# Refining an antibody Fv against gibberellin regulated protein

The target was gibberellin regulated protein from Mesangiospermae: MASKGVLLVLACFLLINTKVSSDEENRFLKCAPLCVVRCKNHSRKNVCMRACVTCCDRCKCVPPGQYGNREKCGKCYANMTTRGGKLKCP

The starting Fv, with its heavy chain (HC) and light chain (LC) each numbered sequentially: VH: EVQLVQSGAEVKKPGESLRISCKGSGYTFTSYAITWVRQMPGKGLEWMGRIRLSNSVTNYSPSFQGHVTISADKSISTAYLQWSSLKASDTAMYYCARGGRRSFFNLDYWGQGTLVTVSS VL: DIQMTQSPSSLSASVGDRVTITCRASQSVRVLVNWYQQKPGKAPKLLIYATIVLQSGVPSRFSGSGSGTDFTLTISSLQPEDFATYYCQQIYSVDSITFGQGTKVEIK

The two are predicted to dock like this:
Amino acid sequence: MASKGVLLVLACFLLINTKVSSDEENRFLKCAPLCVVRCKNHSRKNVCMRACVTCCDRCKCVPPGQYGNREKCGKCYANMTTRGGKLKCP
Amino acid sequence: EVQLVQSGAEVKKPGESLRISCKGSGYTFTSYAITWVRQMPGKGLEWMGRIRLSNSVTNYSPSFQGHVTISADKSISTAYLQWSSLKASDTAMYYCARGGRRSFFNLDYWGQGTLVTVSS
Amino acid sequence: DIQMTQSPSSLSASVGDRVTITCRASQSVRVLVNWYQQKPGKAPKLLIYATIVLQSGVPSRFSGSGSGTDFTLTISSLQPEDFATYYCQQIYSVDSITFGQGTKVEIK
Repeated sequence: MASKGVLLVLACFLLINTKVSSDEENRFLKCAPLCVVRCKNHSRKNVCMRACVTCCDRCKCVPPGQYGNREKCGKCYANMTTRGGKLKCP
Repeated sequence: EVQLVQSGAEVKKPGESLRISCKGSGYTFTSYAITWVRQMPGKGLEWMGRIRLSNSVTNYSPSFQGHVTISADKSISTAYLQWSSLKASDTAMYYCARGGRRSFFNLDYWGQGTLVTVSS
Repeated sequence: DIQMTQSPSSLSASVGDRVTITCRASQSVRVLVNWYQQKPGKAPKLLIYATIVLQSGVPSRFSGSGSGTDFTLTISSLQPEDFATYYCQQIYSVDSITFGQGTKVEIK
């Protein structure tokens, strides 16, 4: 019969393993809703969404509002560039 | 080019076992998930479950839990759908589909389908 | 399970018409809805993900909108090759992903 300590360790182990796996796989699920808001008023929503989801996935952040505030997501978001050297993240 | 090639059509009797396959090529197989989708004759699409190939974790629709087994052999880039005991109601088209790189739930490439006919 | 109910079940339209297909979720799925096209005898094809994002290679006449429980797929100018059945899919509940029942689009 397992003691309280053993049951707690098993439950903690299961929660930790489940959490790590779920978080890594669910970045799109977290980023897409944020990016729909960010890209709401963008003239080219498809381009905005593709870039936003990519940047959110890499930087784990989407700036508030539809414009500006990119620095609130750090240099990762603010400074990421395309192959052509233009800013990638909306 | 990304391809998912499924095993050929099957004609079976109730109570028999079956395993059908889905071989991926043209991409890093273990970076994606494989989802199985059933389409009964004249009916819509039904999500059966998926396997995440990076860690072999499976998830099943409640409707298929305990009825089918999803598995894979990473060494040959192949996913499987398996029944231990077929029913006549299992007669359907079965598709495998690949999840997208950043989400395993957007099904961006599909196999050609495997028709399974189960009749006495 | 989250039920996805499409309407109409079928429709007939002429080339050049604007076609709108709706999908209603039994509870909020935020913006986590995909759309697929299936032509007879063929596997489905992803058209739209995250409600509004066109998959690569999908013509710009296709668009999506909605949030929460109500979603639409719009074809701005129907073409002969758009004869197909269309399915919505929610991915909000990752352990119980569901499709709508389908909407068949027939060309007059």

All structures here were computed, and every binding outcome is a prediction drawn from them, not a measurement.

## 1. LC L54F

LC L54F was predicted to be neutral and was not kept. In CDR-L2, leucine had only grazed target N46. Phenylalanine lay against that residue, with backbone hydrogen bonding to target N46 and R50, but the extra contact brought no evident advantage.

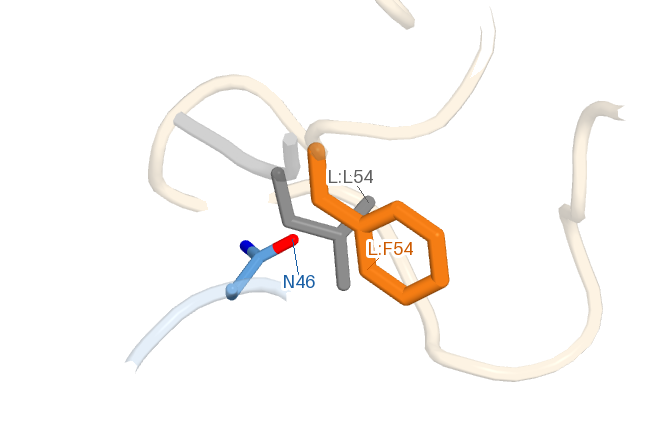
LC L54F beside target N46, with the old side chain gray, the new one orange and target residues blue. Here and below, any dashes link polar atoms that lie close in one sampled model; the description keeps to bonds found in a majority of the models.

## 2. HC R52E

Predicted affinity decreased with HC R52E. This CDR-H2 arginine had formed a hydrogen bond to target S21 and a salt bridge with target E25. The variant could not be placed reliably, but the charge reversal probably turned attraction to E25 into repulsion.

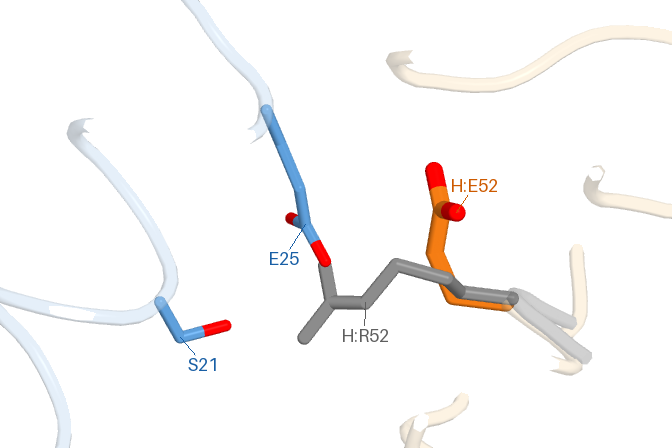
HC R52E laid onto the earlier pose, with target S21 and E25.

## 3. HC N55S and LC I52R

Together, HC N55S and LC I52R ranked worse, leaving the binding geometry uncertain. HC N55 had brushed target S21, while LC I52 in CDR-L2 rested against target V36 and K45. Arginine may be a poor fit beside a valine and a lysine, although neither substitution was tested alone.

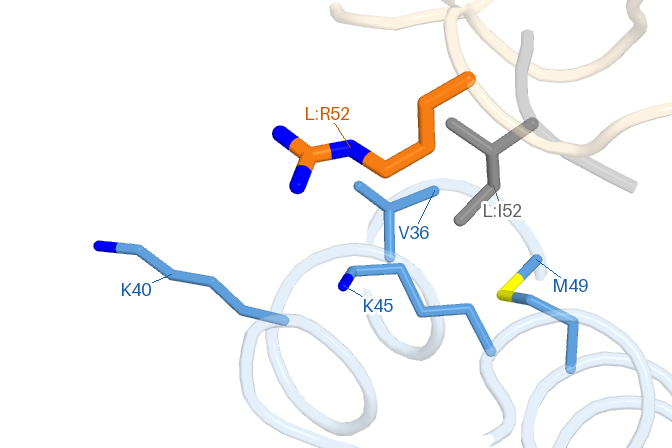
LC I52R with target V36, K40, K45 and M49.

## 4. HC F104Y and LC L32E

Combining HC F104Y with LC L32E gave a large predicted loss and no dependable model of the complex. HC F104 in CDR-H3 had lacked consistent contact, whereas LC L32 in CDR-L1 leaned on target L29. Placing a carboxylate against leucine seemed the likelier problem, since burying an unpaired charge is costly.

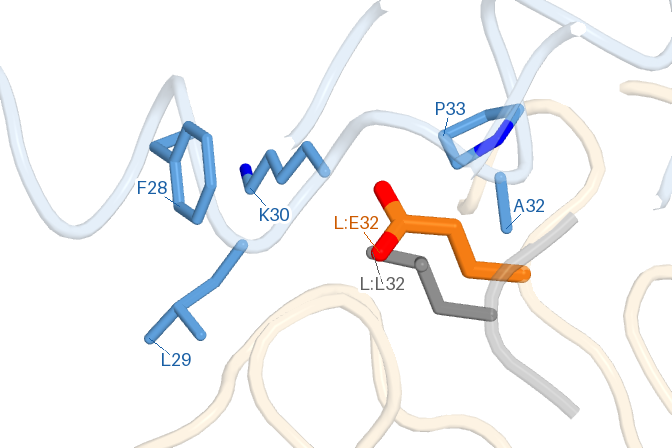
LC L32E with target F28, L29, K30, A32 and P33.

## 5. LC L32E and LC I52Y

LC L32E paired with LC I52Y ranked far worse than the working design, still the starting Fv. No convincing arrangement emerged. Glutamate again replaced the leucine touching target L29, and a bulky tyrosine replaced the isoleucine against target V36 and K45. Two large losses sharing L32E cast suspicion on it without clearing either partner.

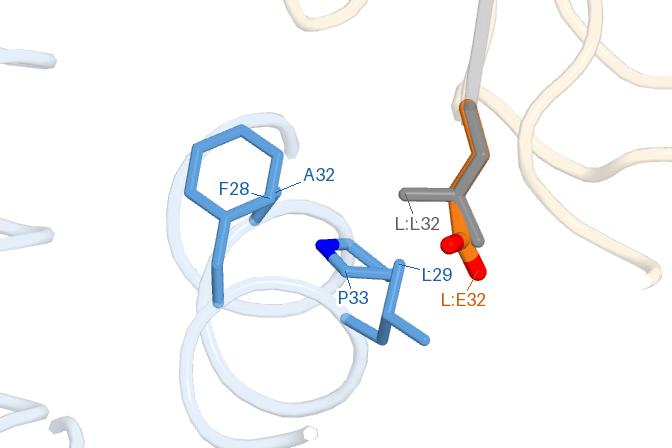
LC L32E laid onto the earlier pose, with target F28, L29, A32 and P33.

## 6. LC Y49R

The framework substitution LC Y49R was predicted to be deleterious. The tyrosine had made no persistent contact with the target, and the variant's placement was uncertain, so the contacts offered no explanation.

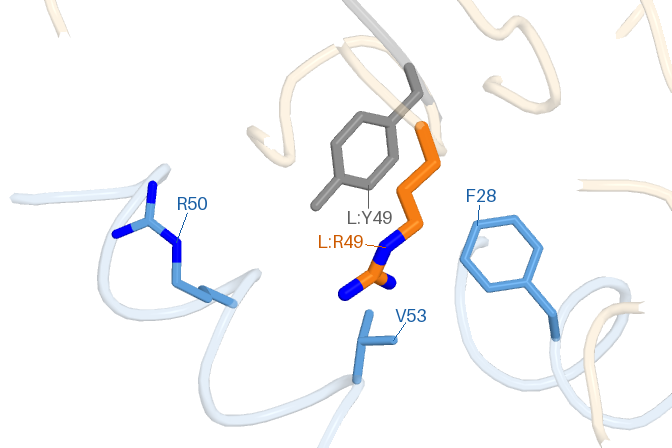
LC Y49R with target F28, R50 and V53.

## 7. HC R102D

HC R102D increased predicted affinity and gave a new working design. The CDR-H3 arginine had formed a salt bridge with target D57, but also sat near the like charge of target R58. Aspartate instead lay against target R50 and formed a salt bridge with it, while LC I52 gained contact with target K40. The reversal probably helped by supplying a complementary charge without the nearby repulsion.

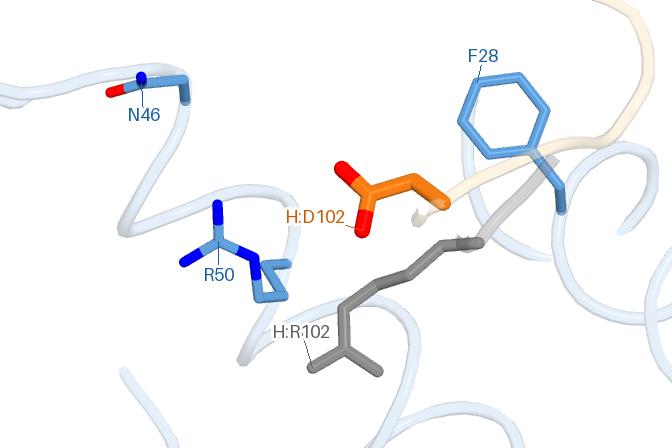
HC R102D with target F28, N46 and R50, the old binder laid onto the new pose.

## 8. HC F105L and LC A50G

Predicted affinity fell sharply with HC F105L and LC A50G, and the complex could not be modelled with confidence. HC F105 in CDR-H3 had pressed against target E25 and L29, and LC A50 in CDR-L2 had lightly touched target F28, V36 and M49. Both substitutions removed nonpolar bulk, plausibly loosening the fit, but their effects could not be separated.

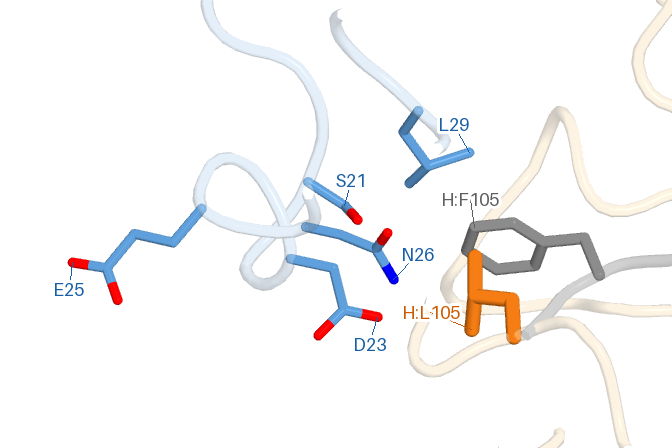
HC F105L with target S21, D23, E25, N26 and L29.

## 9. LC L32F and LC L54R

LC L32F with LC L54R was predicted to be strongly deleterious, and yielded no trustworthy structure. The original leucines had met target L29 and, faintly, target N46, respectively. Phenylalanine preserved the hydrophobicity of LC position 32, so shape may matter there too. Alternatively, arginine may have been unwelcome near the target's basic residues.

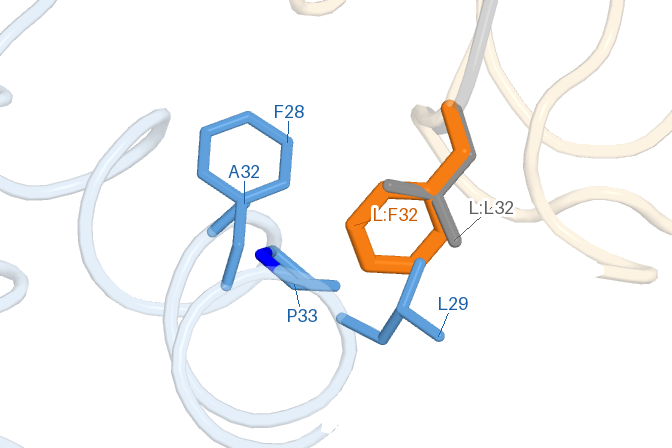
LC L32F laid onto the earlier pose, with target F28, L29, A32 and P33.

## 10. LC V94P

LC V94P brought a predicted gain and was carried forward. Valine and proline both contacted target L29 from CDR-L3, and HC N106 now reached target F28. Proline restricts the backbone, so it may have steadied the loop while preserving a nonpolar contact.

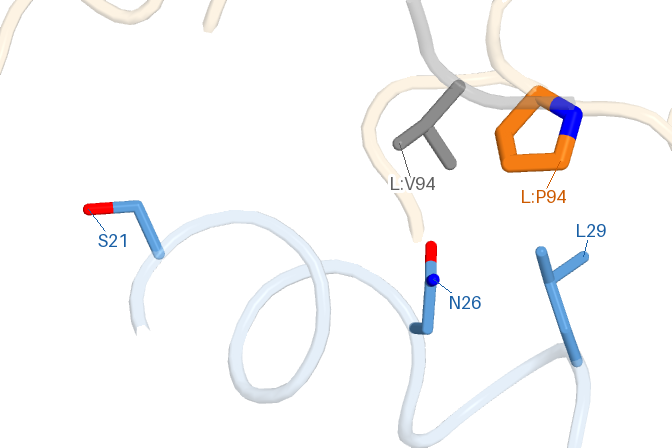
LC V94P with target S21, N26 and L29.

## 11. HC N55D and HC F104P

The pair HC N55D and HC F104P ranked better, and both joined the working design. HC position 55 had no lasting contact before or after. HC F104 by now touched target E25, as did the proline replacing it. Elsewhere, HC D102 regained its salt bridge with target R50 and LC D95 met target V20, while HC N106 lost its close contact with target F28. A stiffer CDR-H3 could explain the result, though neither substitution could be credited alone.

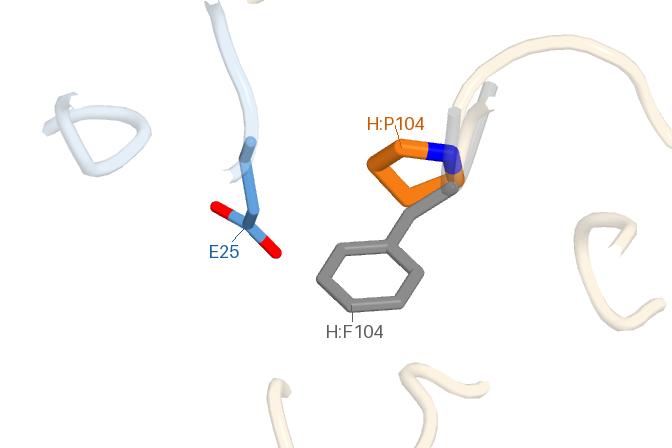
HC F104P with target E25.

## 12. LC I91V

Shortening a CDR-L3 side chain with LC I91V decreased predicted affinity. Isoleucine had nestled against target F28 and L29, but valine only skimmed L29. LC Y49 also lost a contact it had acquired with target F28. One fewer carbon apparently left this hydrophobic patch underfilled, despite new contacts elsewhere, including HC P104 with target F28.

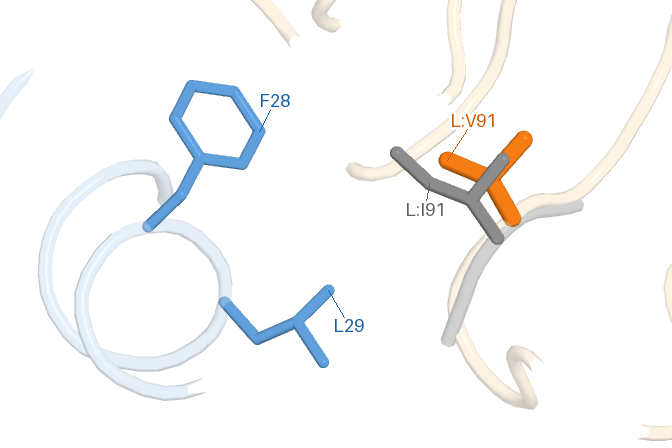
LC I91V with target F28 and L29.

## 13. LC R30P and LC I91V

LC R30P combined with LC I91V produced a predicted loss. In CDR-L1, arginine had lain against target P33, which proline scarcely reached. Valine again gave up most of isoleucine's contact with target F28 and L29, and LC V53 lost target M49. Because I91V already ranked worse alone, the proline's contribution was unclear, but it provided no rescue.

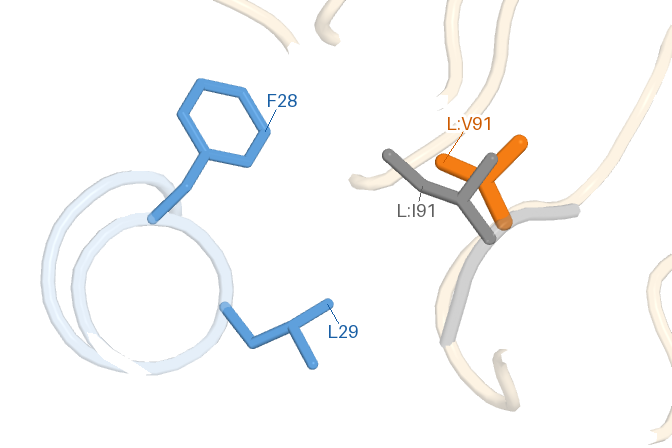
LC I91V with target F28 and L29.

## 14. HC N106A, LC V29G and LC V31L

Predicted affinity increased with HC N106A, LC V29G and LC V31L, and all three were kept. HC N106 had grazed target F28, LC V31 had contacted target P33 and V36, and LC V29 had no stable partner. None of the replacements consistently touched the target.

The binder shifted, however. HC S31 met target K19 and formed a backbone-to-backbone hydrogen bond with target V20, while HC R52 settled against target S21. HC R101 moved clear of the like-charged target R50, although LC L32 lost target L29 and LC Y49 lost target F28. The benefit probably came from this repositioning, which could not be traced to one substitution.

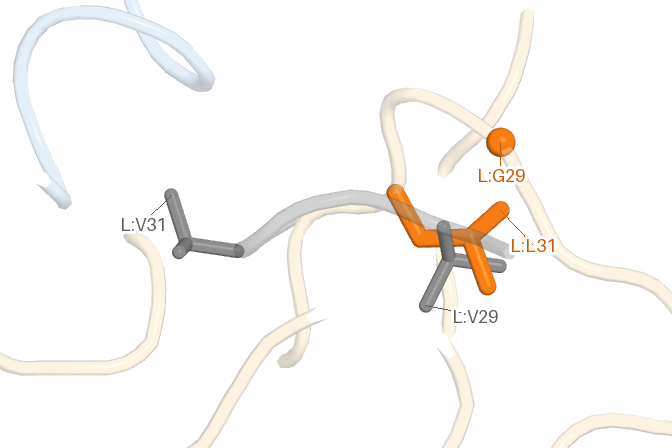
LC V31L and V29G, the old binder laid onto the new pose, with no target residue close enough to draw.

## 15. HC R52Y

HC R52Y ranked worse than the working design. Tyrosine kept arginine's contacts with target S21, S22 and E25 and added target V20, but the salt bridge to E25 became a hydrogen bond. HC S103 also lost target F28, and LC I52 lost target K40. Taken with R52E, this suggested that positive charge mattered more here than additional contact.

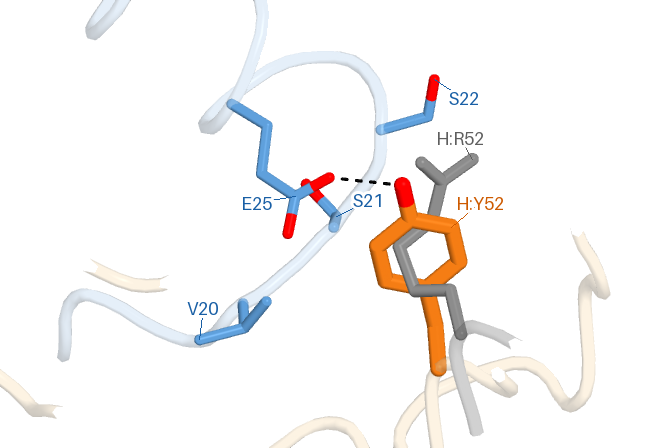
HC R52Y with target V20, S21, S22 and E25.

## 16. HC S31K

Predicted affinity was essentially unchanged by HC S31K, which was not adopted. In CDR-H1, lysine lost serine's contact with target K19 and its backbone hydrogen bond to target V20. The hydrogen bond from HC S54 to the V20 backbone also disappeared. The contacts did not explain why this cost so little.

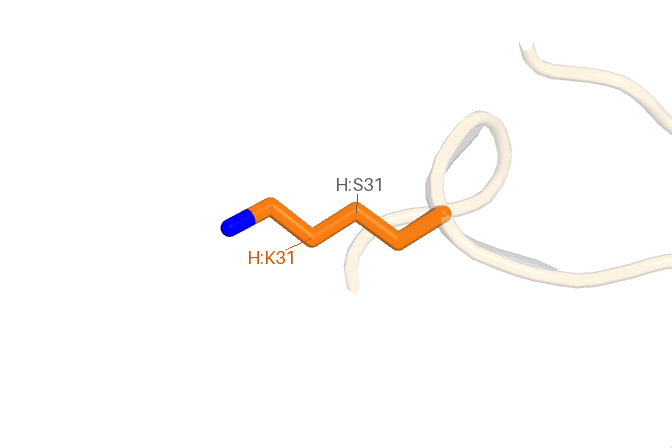
HC S31K, the old binder laid onto the new pose, with no target residue close enough to draw.

## What the predictions favor

Design 14 was the best overall, ranking far better than the start with a confidently predicted interface. It carried HC N55D, R102D, F104P and N106A, plus LC V29G, V31L and V94P.

Its sequence was: VH: EVQLVQSGAEVKKPGESLRISCKGSGYTFTSYAITWVRQMPGKGLEWMGRIRLSDSVTNYSPSFQGHVTISADKSISTAYLQWSSLKASDTAMYYCARGGRDSPFALDYWGQGTLVTVSS VL: DIQMTQSPSSLSASVGDRVTITCRASQSGRLLVNWYQQKPGKAPKLLIYATIVLQSGVPSRFSGSGSGTDFTLTISSLQPEDFATYYCQQIYSPDSITFGQGTKVEIK

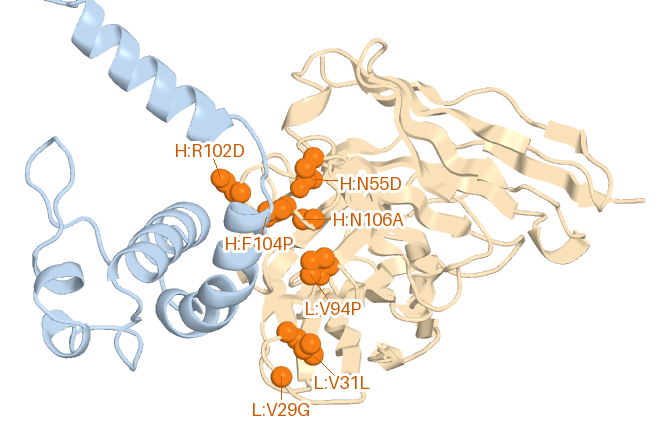
The final complex, with the target pale blue, the binder pale orange and side chains differing from the start as orange spheres.

The predictions favor nonpolar coverage of the target's helical surface around F28, L29 and P33, supplied by HC P104 and F105 and LC L32 and P94. Isoleucine was preferred to valine at LC 91. LC I52 and V53 extended that coverage across target V36, K45 and M49.

Around this surface, they favor matched charges: arginine at HC 52 for target E25, and aspartate at HC 102 for target R50. In the final model, HC R50 also paired with target E25, and HC R101 with target E24.

The clearest substitutions to avoid were those removing the charge at HC 52, shortening LC I91 or replacing LC Y49 with arginine. Charged or aromatic residues at LC 32 and 52, and leucine at HC 105, also looked unfavorable, although they were tested only in combinations.